A tryptophan sits midway along the strand by which hydrogenase maturation factor HypA met a 78-residue minibinder. The binder paired with this strand backbone to backbone and laid side chains against the neighbouring helices.

Target sequence: MHELALAEGIVATALKEAERAGLKVTKICVRMGELQQIDEELFRSVLRDIIKSEDERVREAEILFLKEEAVLRCRVCGHEWTFGESKENLSEEDVELIHFVPEMAHIYIRCPECGSPDFEITKGRGIWIEYIKGERWTPGLP

Starting binder sequence: DIEIPINIQINLYRYIDKGINIVLVQIKDADIPNEEDYIYKLIIFDLKKNIVLSVEEISKKDFDEILELMIEEILKRQ

In silico complex, binder last:
């Protein structure tokens, strides 16, 4: 289940940075790219479970999710368009494969202006940890 | 309140077959100059039993090979 893998990665990263900076984490801001197809309610639930069982540095942290629409840009003609625009011409099966492995987009999607398969995904491909917020951490206190 | 910008990108790749979910994880840290040094993980999940079978940190080489195999298997199902 990919929500678990993502949640584990986020918490580990937040703990590492909090430890490096001497902070108790109060907020973690996550920018969620459309192509990763994350179920936000499931993901929030998994994150809460992991955070509860972790170090007190992160245990009370709040999670902020920011959604990011997927955007493509043709390398040949420079046209920009959204995954949503391309999705209207794809089968549900092809869309699911792109969510599983975003690089599959190059098999199914063409630039709507010039027809080139040579494009890049400029936004919405992955999940970003934007920042953490925290308060100064005093080791050894309850 | 102190804010620390992190700017870390996590990319997930997944494959499901016969109730087994294979997940590749790439953690790209902008402060790490060499892709070989990013964190790569392989997670295998049994969807029928709802349990994690393994979590392994792997090399970039193994990550790339497994991802290639995933793509080949997906294309075979076409």
């Amino acid at each position: 289940m990919h929500e678990l893998a993502l949640a584990e990665g986020i918490v580990a990263t937040a703990l590492k940075e909090a430890e490096r900076a001497g902070l108790k984490v109060t907020k973690i801001c996550v920018r969620m790219g459309e192509l990763q197809q994350i179920d936000e309610e499931l993901f929030r639930s998994v994150l809460r479970d992991i955070i509860k069982s972790e170090d007190e540095r992160v245990r009370e942290a709040e999670i902020l999710f920011l959604k990011e629409e997927a955007v493509l840009r043709c390398r040949v003609c420079g046209h920009e368009w959204t995954f949503g625009e391309s999705k209207e011409n794809l089968s549900e099966e092809d869309v699911e494969l792109i969510h599983f492995v975003p690089e599959m987009a190059h098999i199914y999607i063409r630039c709507p202006e010039c027809g080139s398969p040579d494009f890049e995904i400029t936004k919405g491909r992955g999940i970003w940890i934007e920042y953490i917020k925290g308060e100064r951490w005093t080791p050894g206190l309850p | 309140d102190i804010e620390i910008p992190i700017n870390i990108q996590i990319n997930l790749y997944r494959y499901i077959d016969k109730g087994i979910n294979i997940v590749l994880v790439q953690i790209k840290d902008a402060d790490i100059p060499n892709e070989e040094d990013y964190i790569y993980k392989l997670i295998i999940f049994d969807l029928k039993k709802n349990i994690v079978l393994s979590v392994e940190e792997i090399s970039k080489k193994d990550f790339d090979e497994i991802l290639e195999l995933m793509i080949e298997e997906i294309l075979k199902r076409q």

All structures and outcomes here were computed rather than measured, and real binding may differ.

## Variant 1: Ile6Leu

Binder Ile6, in a loop between strands, touched target Glu17, Ile129, Tyr131 and Ile132. Next to the starting design, the leucine variant was predicted to bind better, and it became the current lead. Leucine left target Tyr131 and Ile132 but kept a backbone hydrogen bond to Glu130, while binder Ile8 and Ile10 gained contact with target Thr13 and Ile10, respectively. Moving the side chain's branch away from the backbone may have let the following strand settle against the target helix.

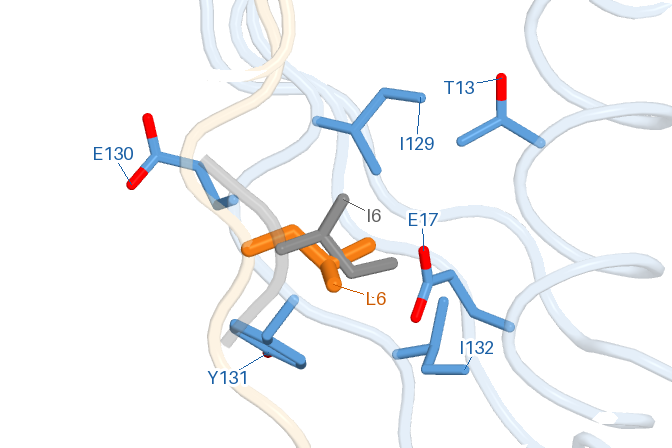
Ile6Leu near target Glu17 and Ile129, with the old side chain gray, the new one orange and target residues blue. Throughout, dashed lines are the polar contacts of just the one model drawn; a bond that most other predictions lack is treated as absent in the text.

## Variant 2: Asp1His

The binder's terminal Asp1 hydrogen-bonded to target Thr26 and lay near the similarly charged Glu135. With histidine, the binder was expected to bind about as tightly, and aspartate stayed. Histidine only grazed target Gly134, so relief from repulsion may have offset the lost bond.

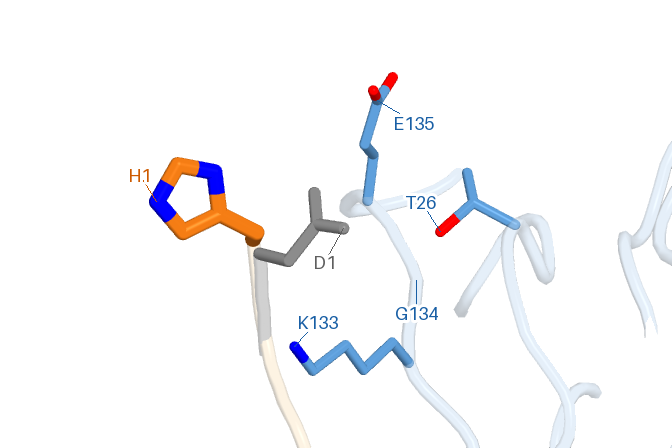
Asp1His near target Thr26, Gly134 and Glu135.

## Variant 3: Ile43Lys

Ile43, on the binder's fourth strand, rested on target Ala5. There was reason to expect that lysine made binding neither stronger nor weaker, and it was not kept. It preserved that contact and formed a salt bridge with target Glu8, perhaps only repaying the cost of drawing both charges away from water.

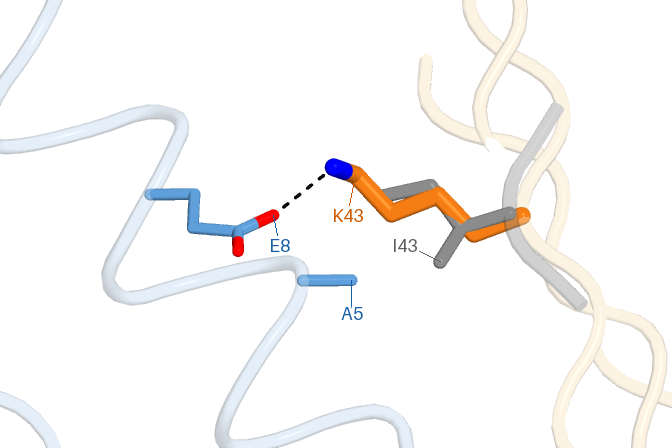
Ile43Lys beside target Ala5 and Glu8.

## Variant 4: Phe45Leu

On the same strand, binder Phe45 covered target Met1 and Leu4. Carrying leucine, the modelled binder bound less readily, so phenylalanine remained. Leucine lost target Leu4, and hydrogen bonds from other binder residues to target Met1 and Gln37 disappeared. The broad ring probably steadied this region.

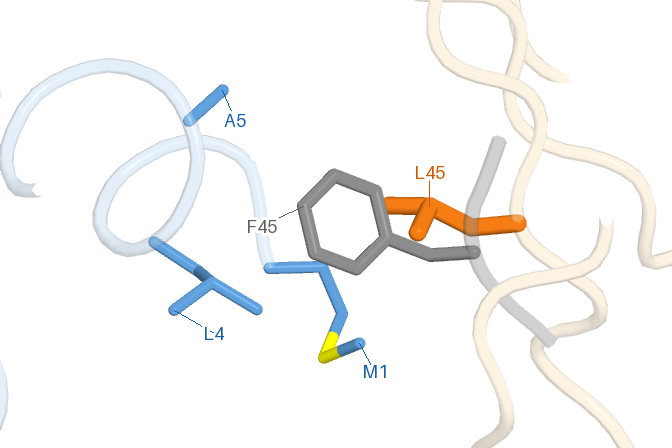
Phe45Leu beside target Met1 and Leu4.

## Variant 5: Leu6Phe

Binder Leu6 lay against target Glu17 and Ile129. The prediction flagged a possible affinity loss for phenylalanine, and leucine was retained. The ring reached further, including to target Tyr131 and Ile132, but binder Ile8 and Ile10 lost the helix contacts gained in variant 1. Isoleucine had shown the same pattern, suggesting that seating the strand mattered more than broad local contact.

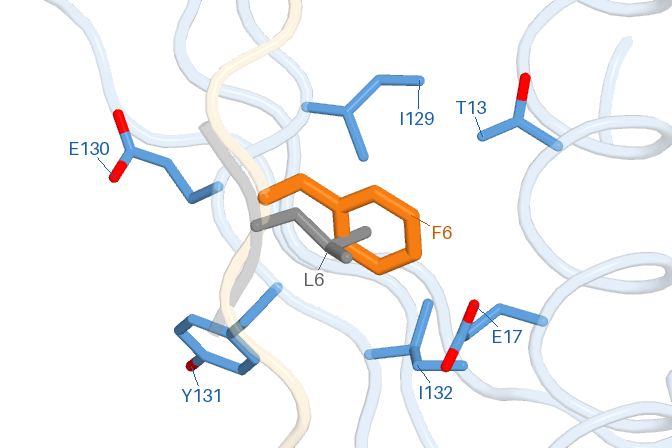
Leu6Phe among target Thr13, Glu17, Tyr131 and Ile132.

## Variant 6: Ala30His

Ala30, in a binder loop, had no consistent contact with the target. Compared with the current lead, the histidine variant was predicted to bind better, and it took over as lead. Histidine reached target Trp128, and its ring probably supplied packing that alanine was too short to offer.

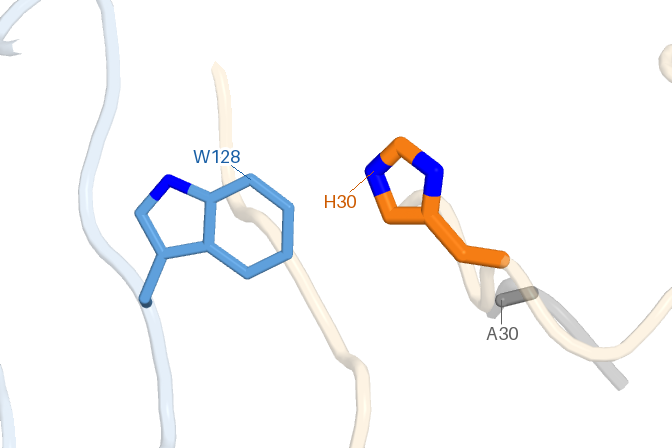
Ala30His beside target Trp128.

## Variant 7: Ile10Leu

Ile10, on the binder's second strand, nestled among target Leu6, Gly9, Ile10 and Ile129. With leucine, binding was expected to be about as tight, and the lead stood. Leucine kept these partners and the backbone bond to target Ile127. Although contacts shifted elsewhere, either hydrophobic shape apparently fitted.

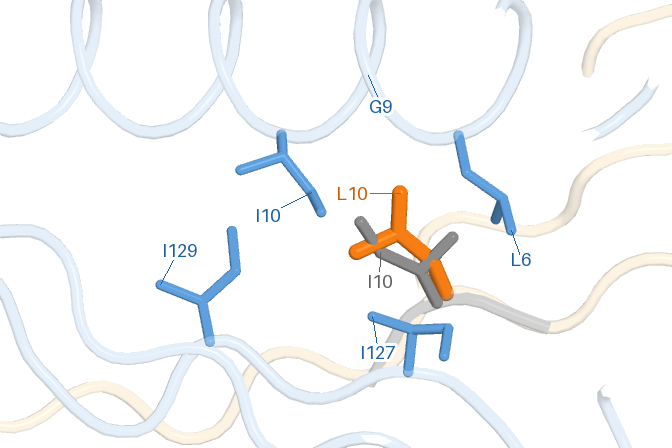
Ile10Leu among target Leu6, Gly9, Ile10 and Ile129.

## Variant 8: Arg14Ile

Further along that strand, binder Arg14 touched target His2 and Phe100 and hydrogen-bonded to His2 and Gln37. Modelling suggested that isoleucine neither strengthened nor weakened binding, and arginine stayed. The side-chain bonds vanished, but the packing and a backbone bond to target Phe100 survived and presumably sufficed.

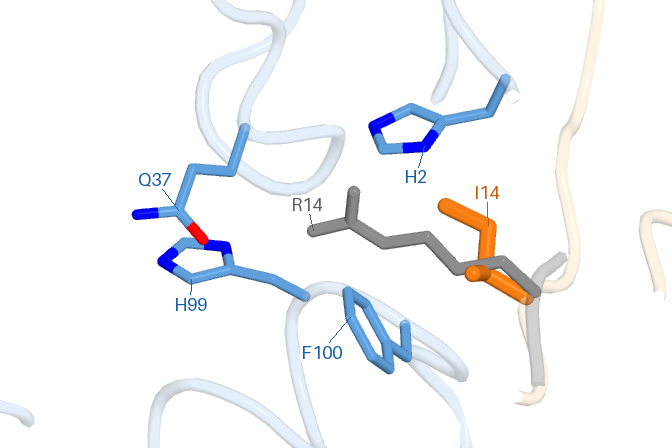
Arg14Ile near target His2, Gln37 and Phe100.

## Variant 9: Asp1Ser and Ile2Thr

Binder Asp1 bonded to target Thr26, while Ile2, on the binder's first strand, leaned on target Leu23. With both substitutions, the binder was predicted to bind much as before, and neither was adopted. Serine lost the bond, but threonine kept the packing and the backbone pairing with target Gly134, perhaps because it branches like isoleucine.

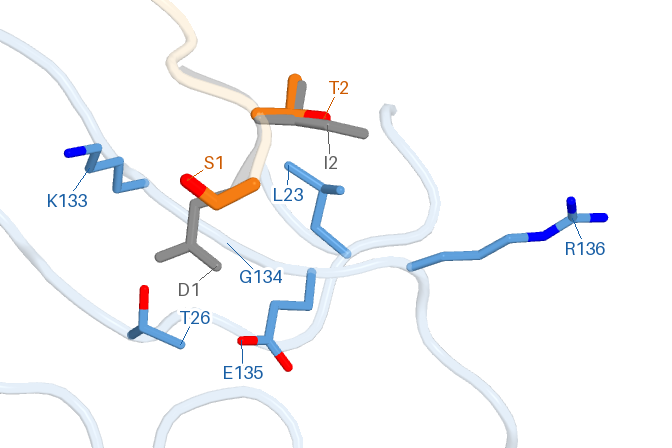
Asp1Ser and Ile2Thr near target Leu23, Thr26 and Gly134.

## Variant 10: Tyr13Trp

Tyr13, on the binder's second strand, touched target Val101 and hydrogen-bonded to Glu103 and Arg125. Tryptophan registered as probably neutral for computed affinity and was set aside. It retained target Val101 and the Glu103 bond but lost Arg125, so the larger ring apparently offered no net benefit.

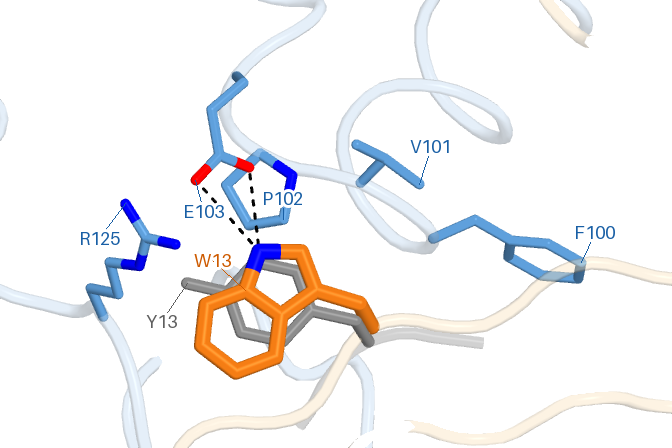
Tyr13Trp near target Val101, Glu103 and Arg125.

## Variant 11: Ile43Tyr and Ile74Leu

Binder Ile43 touched target Ala5, and Ile74, in the binder's helix, touched target Leu97 and Val101. Against the current lead, this variant was predicted to bind better, and both substitutions were carried forward. Tyrosine added packing and a hydrogen bond with target Glu8. Leucine exchanged target Val101 for Phe100 and Met104, while binder Leu67 took up Val101. Either site could explain the gain, since neither substitution was tested alone.

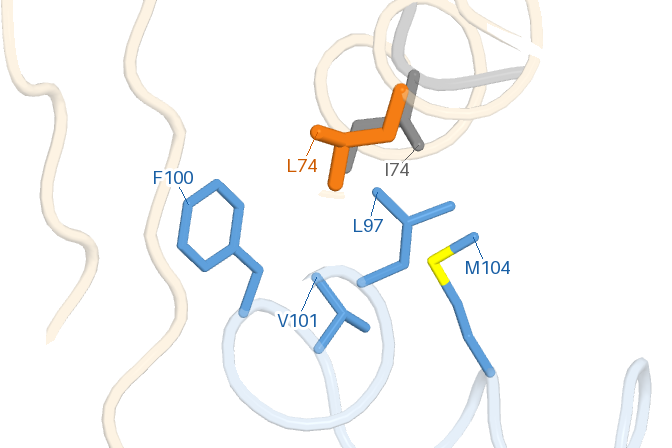
Ile74Leu among target Leu97, Phe100, Val101 and Met104.

## Variant 12: Ile10Asn

Binder Ile10 now sat against target Leu6, Gly9 and Ile10. With asparagine, the binder was expected to bind less tightly, and isoleucine remained. Asparagine added a hydrogen bond to the backbone of target Ile127 but lost target Gly9 and Ile10. Since leucine had been tolerated, a polar amide probably suited this hydrophobic patch poorly.

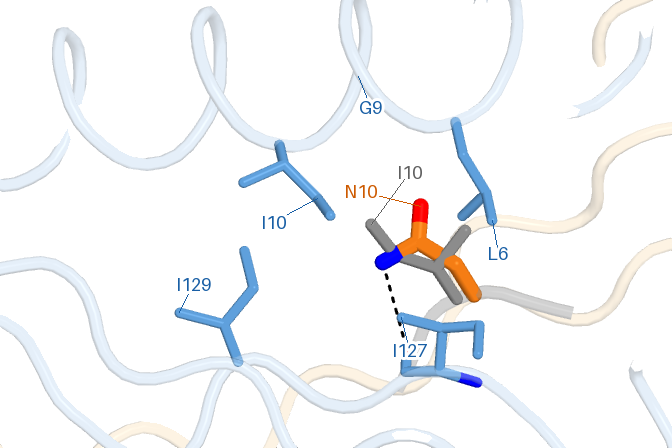
Ile10Asn among target Leu6, Gly9, Ile10 and Ile127.

## Variant 13: Asp1His

In the current lead, binder Asp1 still bonded to target Thr26 and also touched Gly134. There was again reason to expect little change in binding from histidine, which was not kept. It merely brushed target Gly134, suggesting that the terminus contributed little overall.

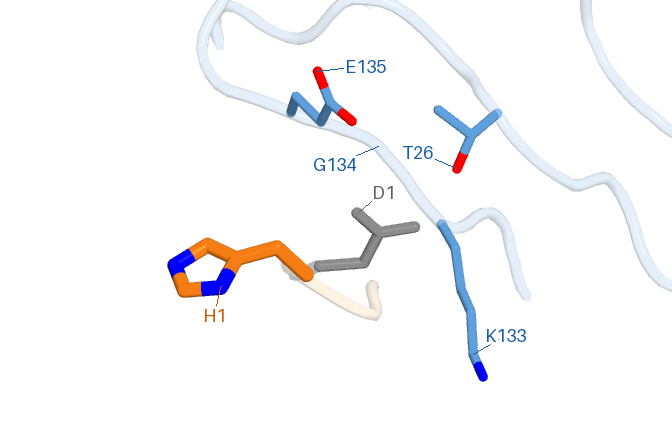
Asp1His beside target Thr26 and Gly134.

## Variant 14: Asp1Asn and Leu12Gly

Binder Asp1 bonded to target Thr26, and Leu12, on the binder's second strand, touched target His2 and Gln36. Bearing both substitutions, the modelled binder bound about as readily, leaving the lead unchanged. Asparagine made only glancing contact, and glycine gave up the packing but kept a backbone bond to target Gln36. Binder Val25 newly met target Ala5, possibly compensating.

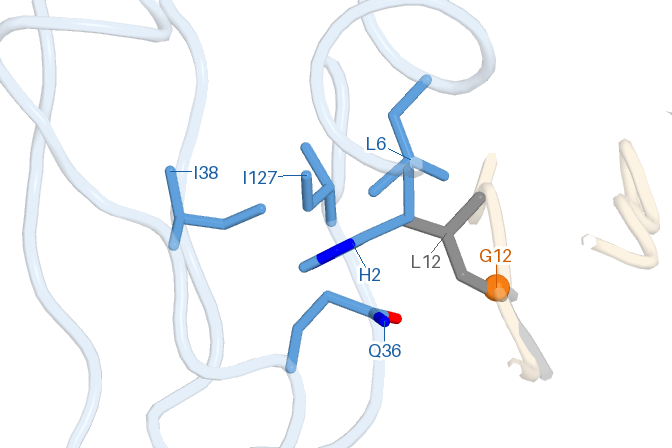
Leu12Gly near target His2 and Gln36.

## Variant 15: Leu67Ile

Leu67, in the binder's helix, rested on target Val101. The prediction marked isoleucine as likely to leave affinity unchanged, and leucine stayed. Isoleucine made no lasting target contact, which suggested that this position was peripheral.

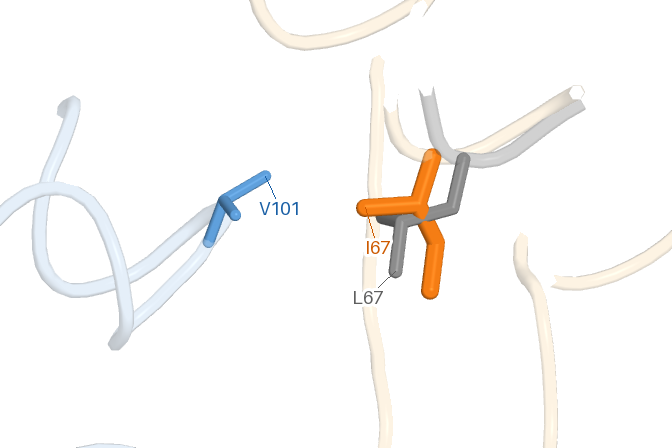
Leu67Ile near target Val101.

## Variant 16: Ile71Met

One turn further along, binder Ile71 also touched target Val101. Beside the current lead, the methionine variant was predicted to bind about equally well and was not adopted. It kept the same contact, apparently serving as an equivalent hydrophobic group.

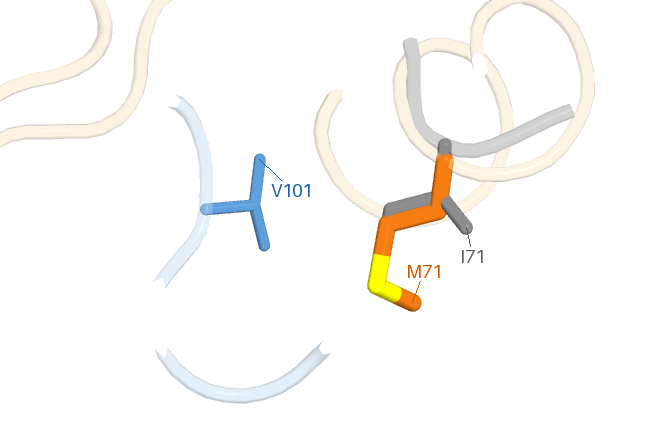
Ile71Met beside target Val101.

## Variant 17: Gln9Met

Gln9, on the binder's second strand, lay against target Trp128. With methionine, the binder was expected to hold on about as tightly, so glutamine remained. Methionine kept that contact and added target Gly126, perhaps too small an addition to matter.

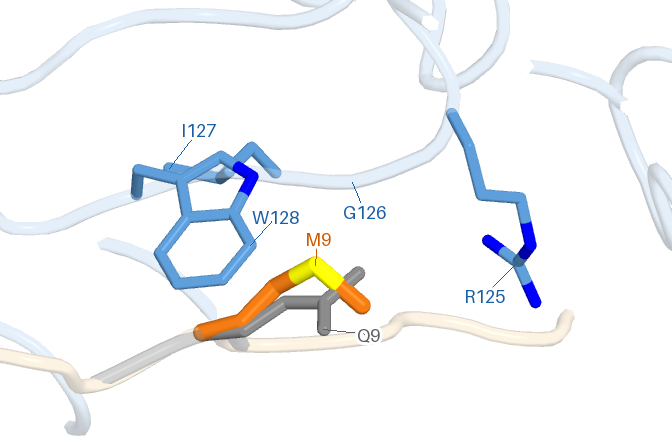
Gln9Met near target Gly126 and Trp128.

## Variant 18: Asn11Leu and Leu67Lys

Binder Asn11, on the second strand, touched target Arg125, and binder Leu67 touched target Val101. Modelling gave reason to expect neither stronger nor weaker binding from the pair, and the lead stood. The new leucine only skimmed the target, while lysine formed a salt bridge with target Glu103. The effects may have been small or may have cancelled.

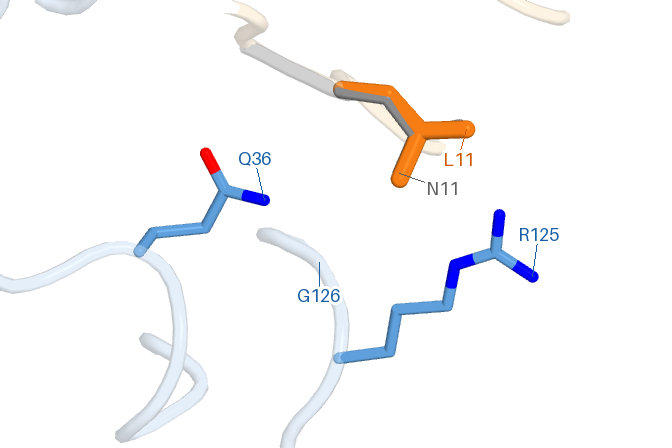
Asn11Leu near target Gln36, Arg125 and Gly126.

## Variant 19: Leu6Pro and Arg14Phe

Binder Leu6 shared a backbone bond with target Glu130, and binder Arg14 bonded to target Gln37. With these substitutions, the binder was predicted to bind less readily, and both were discarded. Both bonds disappeared, although phenylalanine kept target His2 and Phe100 and added His99. Proline, which lacks a backbone amide hydrogen, was the likelier cause, but its effect was not isolated.

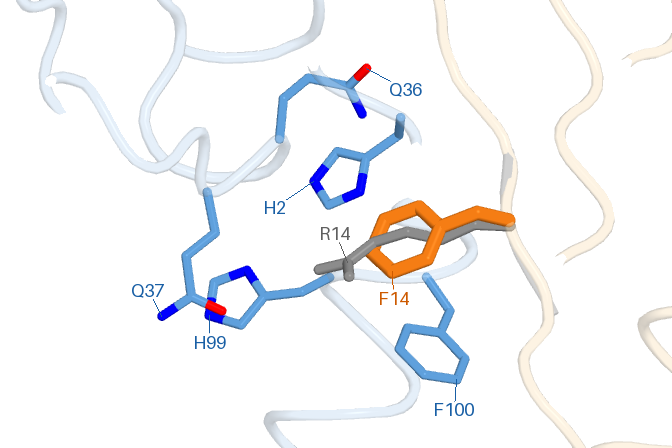
Arg14Phe near target His2, Gln37, His99 and Phe100.

## The final design

The best design was variant 11, which combined Ile6Leu, Ala30His, Ile43Tyr and Ile74Leu. It was predicted to bind far better than the start, and its interface was modelled with confidence.

Final binder sequence: DIEIPLNIQINLYRYIDKGINIVLVQIKDHDIPNEEDYIYKLYIFDLKKNIVLSVEEISKKDFDEILELMIEELLKRQ

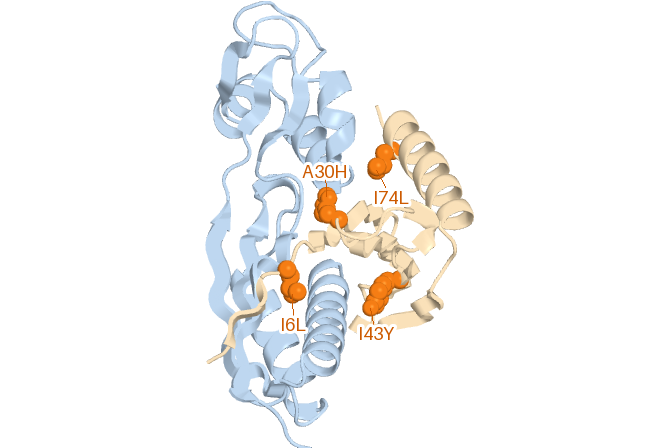
The final complex, with the target pale blue, the binder pale orange and side chains that differ from the start as orange spheres.

## What the target wants from a binder

The predictions favoured a binder whose backbone paired with the target strand from Ile127 to Gly134, through binder positions 2, 4, 6, 8 and 10. On the binder, they preferred leucine at 6, isoleucine or leucine at 10, histidine at 30 against target Trp128, and phenylalanine at 45 over target Met1 and Leu4. Binder Tyr43 and Leu74 were favoured as a pair, the first reaching target Glu8 and the second the hydrophobic surface around target Phe100.

Binder positions 1, 9, 13, 67 and 71 tolerated the substitutions tried, and variants with new salt bridges brought no predicted gain. The choices to avoid were phenylalanine at 6, a polar amide at 10, the smaller leucine at 45, and proline at 6 combined with phenylalanine at 14.